# Designing a minibinder for a DUF1687 protein

The target is a DUF1687-domain-containing protein from Sordariomycetes.

Target sequence: MFRFHKPMDIITLFHKAASPASMRVAAVLRQASAAASEADSRRPEFKLEVTEEAPTADQFHTILAYAGTAHIPSIIKGATTEKDALKKFQENVGSFERPVVVDWNNGKVHAGDSESEILKMLGALPKEA

Starting binder, 63 residues: PLTLREHARRFFRREPHLRDLFYEFLEENGLLAALENEDPEDPEEEFRQMRSGFWEWFIRRRD

All structures and binding effects described here are predicted, not measured.

## Round 1: F58W and I59L

What is the predicted binding consequence of F58W with I59L?

Result: Decline, and a large one. In the starting design, Phe58 and Ile59 of binder helix 4 both rest against target Trp104 and hydrogen-bond through backbone to target Gln59. Ile59 also reaches target Ile10 and Glu49. The variant has no reliable bound structure, so a larger ring, a shifted branch point or both may fit poorly here.

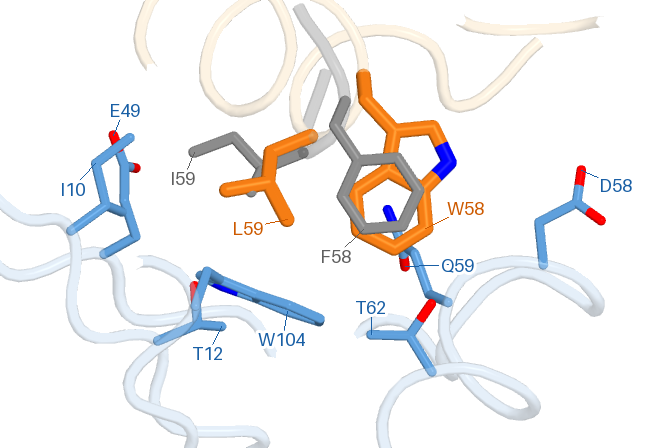
F58W and I59L near target Ile10, Gln59 and Trp104, with old side chains gray, new ones orange and target residues blue. Only one of the repeated predictions is pictured each time, with dashes for its possible hydrogen bonds; the text follows the consensus of the predictions, so the two can differ.

## Round 2: Q49E

Is Q49E bad news for predicted binding?

Result: No, neither good nor bad. Binder Gln49, in helix 4, lies against target Pro7, while the glutamate meets Phe2 in the same target loop. Binder Glu15 loses touch with target Tyr66. The added charge finds no salt-bridge partner, and the starting design remains the current lead.

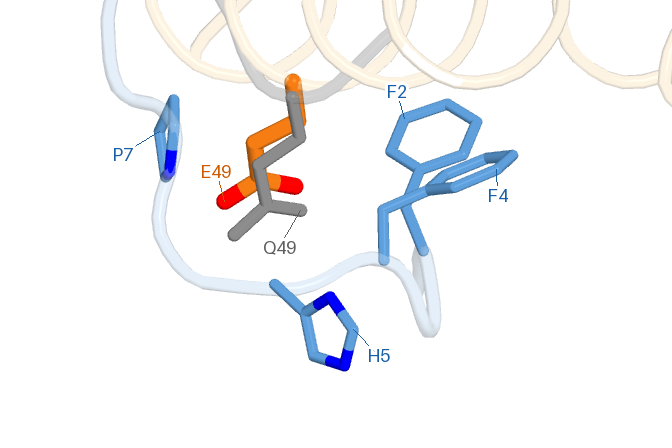
Q49E beside target Phe2, Phe4 and Pro7.

## Round 3: F25M and F54V

What is the expected effect of F25M with F54V?

Result: They are expected to diminish binding. Phe25, in binder helix 2, sits against target Phe2, whereas Phe54, in helix 4, has no lasting target contact. The variant cannot be placed with confidence. Removing two aromatic rings could weaken the interface or the binder's own packing.

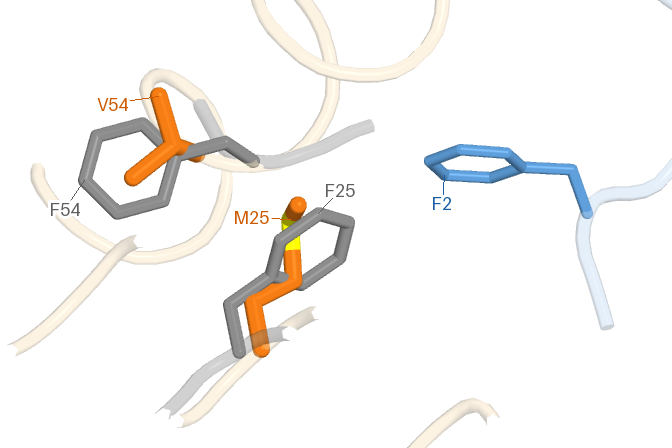
F25M and F54V overlaid on the earlier design's pose, with target Phe2.

## Round 4: H17T

Would H17T be a step backward?

Result: No, predicted binding more or less stands still. His17, in binder helix 2, only grazes target Thr62 and Ala65, and threonine only grazes target Asp58. Binder Arg51 and Trp55 gain hydrogen bonds to target Asn105, while contacts with target Tyr66 and Pro7 are lost. Threonine may be too short to contribute much, and it is not kept.

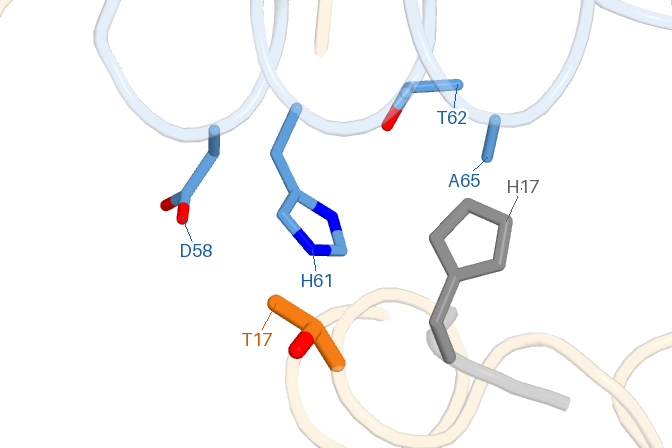
H17T near target Asp58, His61, Thr62 and Ala65.

## Round 5: R14N and W55M

Do R14N and W55M push affinity up or down?

Result: Down, in the prediction. Neither residue at binder loop position 14 steadily engages the target. In helix 4, Met55 still meets target Trp104, as Trp55 does. Binder Ile59 loses target Glu49, though new contacts form with target Lys47, Asp58 and Thr62. Methionine may be a poor substitute for a broad ring, but R14N could also contribute.

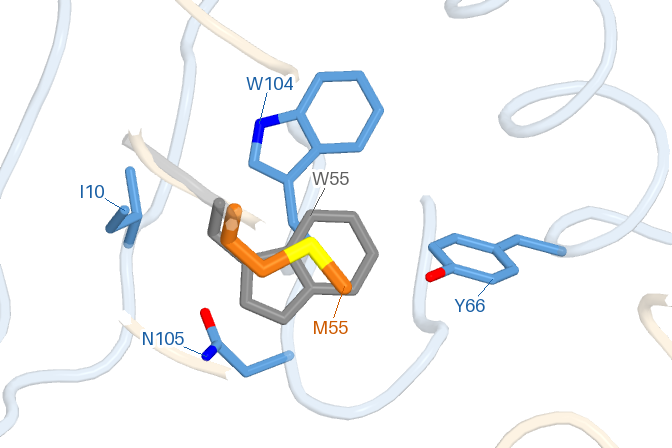
W55M near target Trp104 and Asn105.

## Round 6: Q49L and F58V

How do Q49L and F58V affect complex formation?

Result: It is predicted to be strongly disfavored. In the current lead, Gln49 touches target Pro7, and Phe58 nestles among target Asp58, Gln59 and Trp104. No dependable pose emerges for the variant. Valine may leave the ring's space unfilled, although its effect cannot be separated from that of leucine.

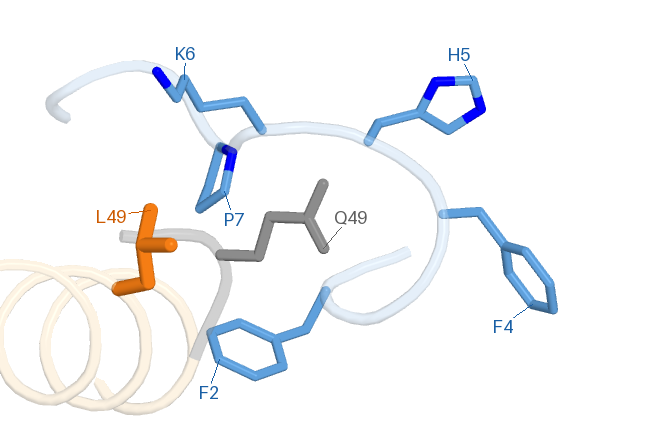
Q49L beside target Phe2, Phe4 and Pro7.

## Round 7: E45L and E56Q

Briefly, what is the predicted binding consequence of E45L with E56Q?

Result: A steep decline. Both glutamates belong to binder helix 4, where Glu45 brushes target Pro7 and Glu56 leans on target Ile10. The variant, with two fewer negative charges, lacks a trustworthy pose. These modest contacts do not explain the drop or show which mutation causes it.

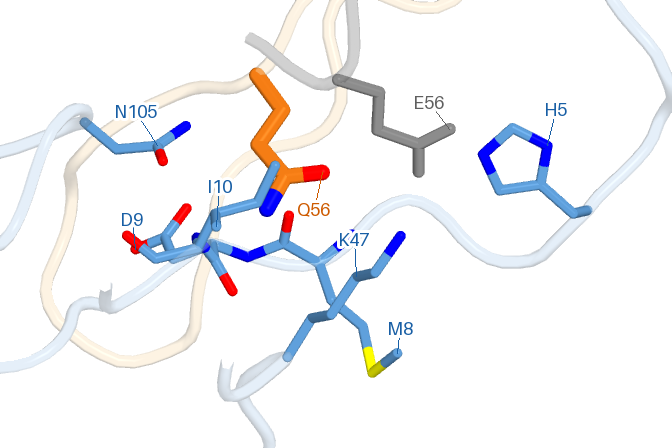
E56Q overlaid on the earlier design's pose, near target His5, Ile10 and Lys47.

## Round 8: L18Q

Is L18Q bad news for the binder?

Result: Yes, binding is predicted to weaken. Leu18, in binder helix 2, skims target Thr62 and Tyr66. Glutamine sits more firmly against Thr62, and binder His17 gains a hydrogen bond to target Asp58, but contacts with target Tyr66 and Pro7 are lost elsewhere. The nonpolar leucine may help hold the binder's helices in position.

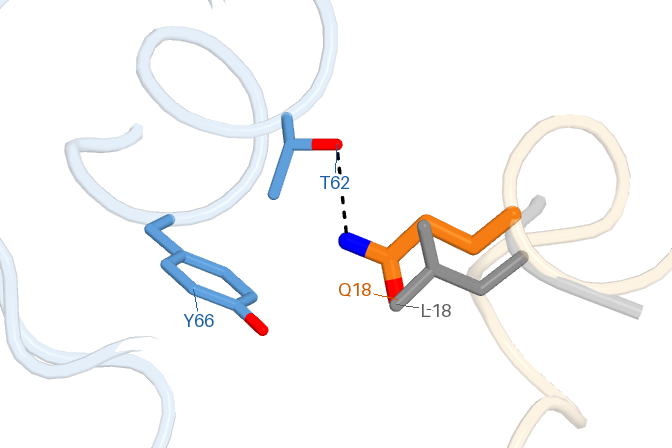
L18Q beside target Thr62 and Tyr66.

## Round 9: E46A and W55I

What effect should we expect from E46A with W55I?

Result: Diminished binding is expected. Glu46, in binder helix 4, makes no consistent target contact, while Trp55 lies against target Trp104. The variant's placement is uncertain. As in round 5, losing the tryptophan ring is a plausible cause, but a second mutation clouds the comparison.

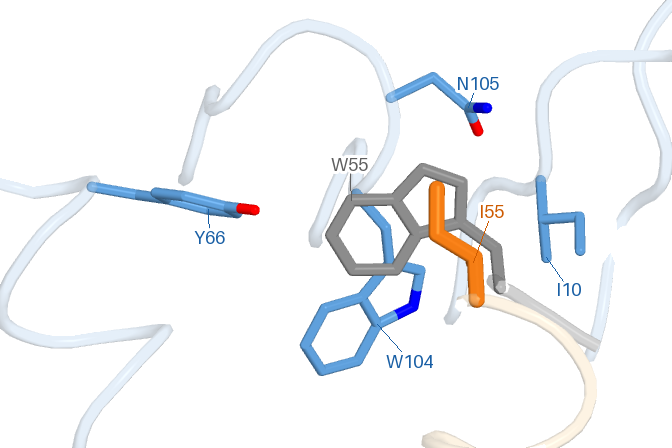
W55I near target Trp104 and Asn105.

## Round 10: M50L and W55Y

Would M50L with W55Y set the binder back?

Result: Yes, predicted binding worsens. In binder helix 4, Met50 meets target Phe2 and Trp55 meets target Trp104. The variant yields no convincing complex. Leucine stays nonpolar and tyrosine stays aromatic, which suggests that shape matters at one or both sites.

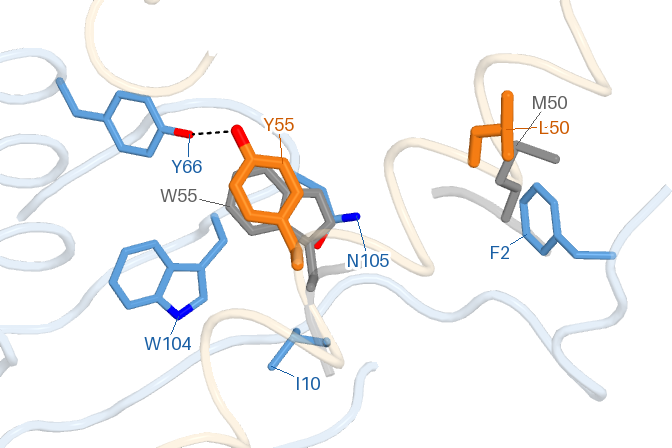
W55Y and M50L with target Phe2, Trp104 and Asn105.

## Round 11: L21Y

Does L21Y move affinity up or down?

Result: Far down, according to the prediction. Leu21, in binder helix 2, rests against Asp58 on a target helix. With tyrosine as the only change, the binder has no well-defined place on the target. The longer, rigid ring probably crowds a space suited to leucine.

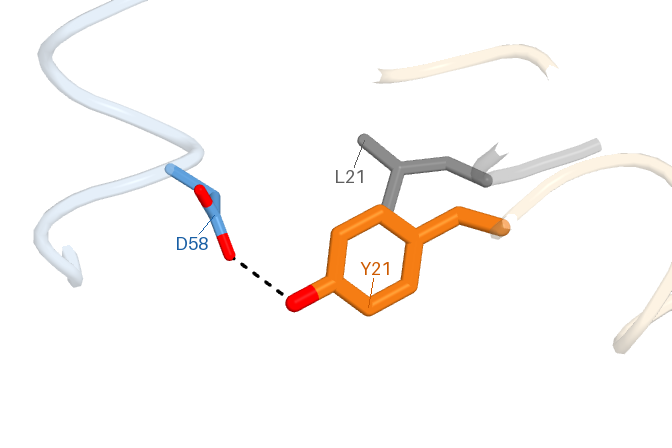
L21Y beside target Asp58.

## Round 12: E56A and F58Y

What do E56A and F58Y mean for complex formation?

Result: It is predicted to be heavily disfavored. Binder Glu56 contacts target Ile10, and binder Phe58 contacts target Asp58, Gln59 and Trp104. The variant has no reliable pose. Tyrosine adds only a hydroxyl, so the site may be tight, though the shortened side chain at 56 could also be responsible.

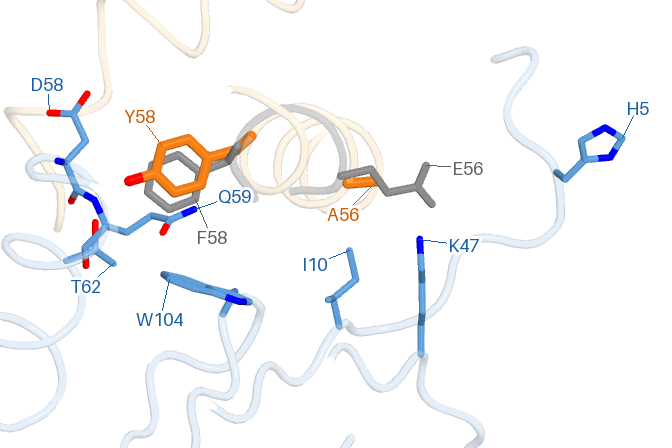
F58Y and E56A near target Ile10, Asp58, Gln59 and Trp104.

## Round 13: W55I and R62P

What is predicted for binding with W55I and R62P?

Result: Decline. Binder Ile55 keeps the contact with target Trp104. In the binder's closing loop, however, Arg62 forms a salt bridge with target Glu53 and a hydrogen bond to the backbone of target Ala54, and proline offers neither. Binder Phe58 also loses its backbone bond to target Gln59. The missing polar links may add to any cost of replacing Trp55.

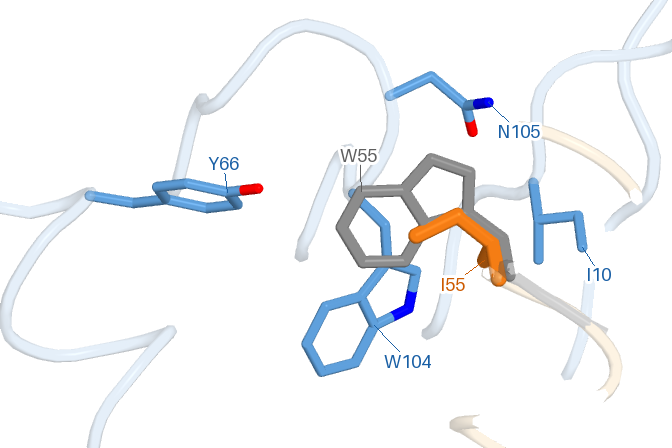
W55I near target Ile10, Trp104 and Asn105.

## Round 14: H17M and S52T

Are H17M and S52T bad news for binding?

Result: No, they are very good news in the prediction, and this variant becomes the current lead. Where binder His17 hardly reaches the target helix, Met17 settles against its Asp58 and His61. In binder helix 4, Ser52 touches target Pro7, whereas Thr52 hydrogen-bonds to the backbone of target Met8.

Binder Phe11 and Arg51 also engage target Asn105, while packing on target Tyr66, Ile10 and Glu49 is reduced. Methionine's nonpolar reach and threonine's hydrogen bond may both help, but neither mutation is tested alone.

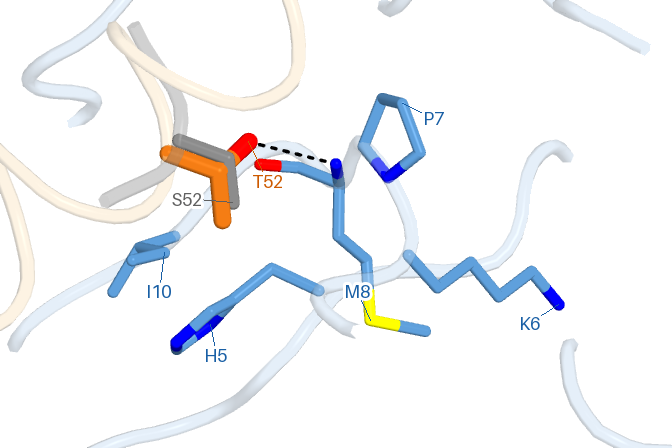
S52T beside target Pro7 and Met8.

## Round 15: E45K and R51K

What is the expected effect of adding E45K and R51K to the current lead?

Result: Essentially no effect on binding is expected. In binder helix 4, Lys45 brushes target Pro7 just as Glu45 does, and Lys51 preserves arginine's packing and hydrogen bond with target Asn105. Contacts with target Ile10 and Ala54 return elsewhere. The lysines seem to fill the same roles as the residues they replace, and they are not kept.

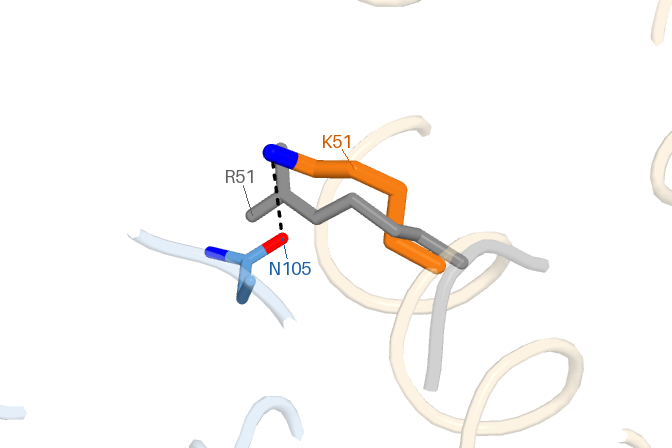
R51K beside target Asn105.

## Round 16: E56Q

Would E56Q be a step backward from the current lead?

Result: No, it is a predicted step forward, and it is kept. In the lead, binder Glu56 hydrogen-bonds to target His5 and forms a salt bridge with target Lys47. Gln56 instead lies against Ile10 on a target strand. Binder Gln49 gains contact with target Phe4, and binder Arg60 pairs with target Glu49.

A neutral amide may sit more easily beside nonpolar Ile10. The drop in round 7 may therefore reflect E45L or the different starting sequence.

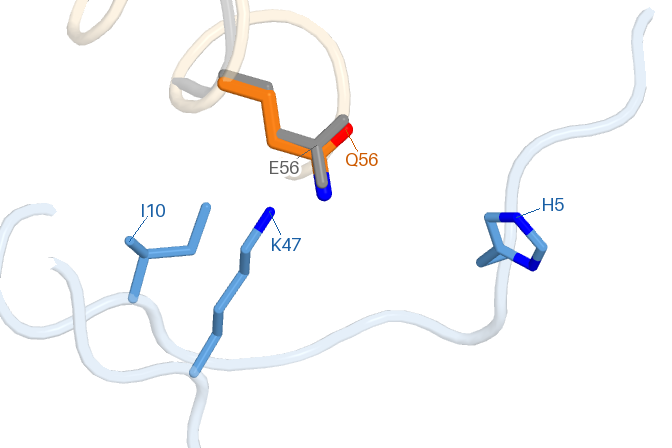
E56Q among target His5, Ile10 and Lys47.

## What this target wants from a binder

The best design carries H17M, S52T and E56Q. Its modelled interface is confident, and it is predicted to bind far better than the starting design.

Final sequence: PLTLREHARRFFRREPMLRDLFYEFLEENGLLAALENEDPEDPEEEFRQMRTGFWQWFIRRRD

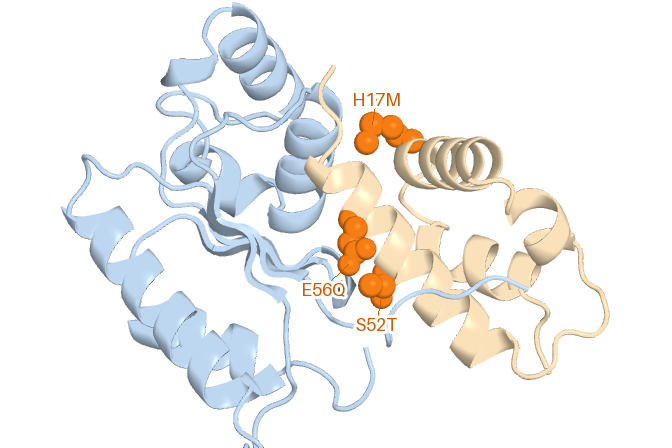
The final complex, with the target pale blue, the binder pale orange and the H17M, S52T and E56Q side chains as orange spheres.

The predictions favor an interface built on binder helix 4, with aromatic Trp55 and Phe58 and branched, nonpolar Ile59 gathered around target Trp104. Every variant that replaces one of them fares worse, although each carries two mutations. In helix 2, the predictions favor flexible, nonpolar Met17 and compact Leu21 against target Asp58, with leucine kept at 18.

Around this core, the favored binder residues are polar: Thr52 for the backbone of target Met8, neutral Gln56 beside target Ile10, a long hydrogen-bond donor at 51 for target Asn105, and Arg60 and Arg62 for target Glu49 and Glu53. Binder positions 45 and 49 appear to tolerate some changes of charge.

The predictions argue against a bulky ring at binder position 21, a polar amide at 18 and, less directly, reshaping the residues around target Trp104, even with close chemical relatives.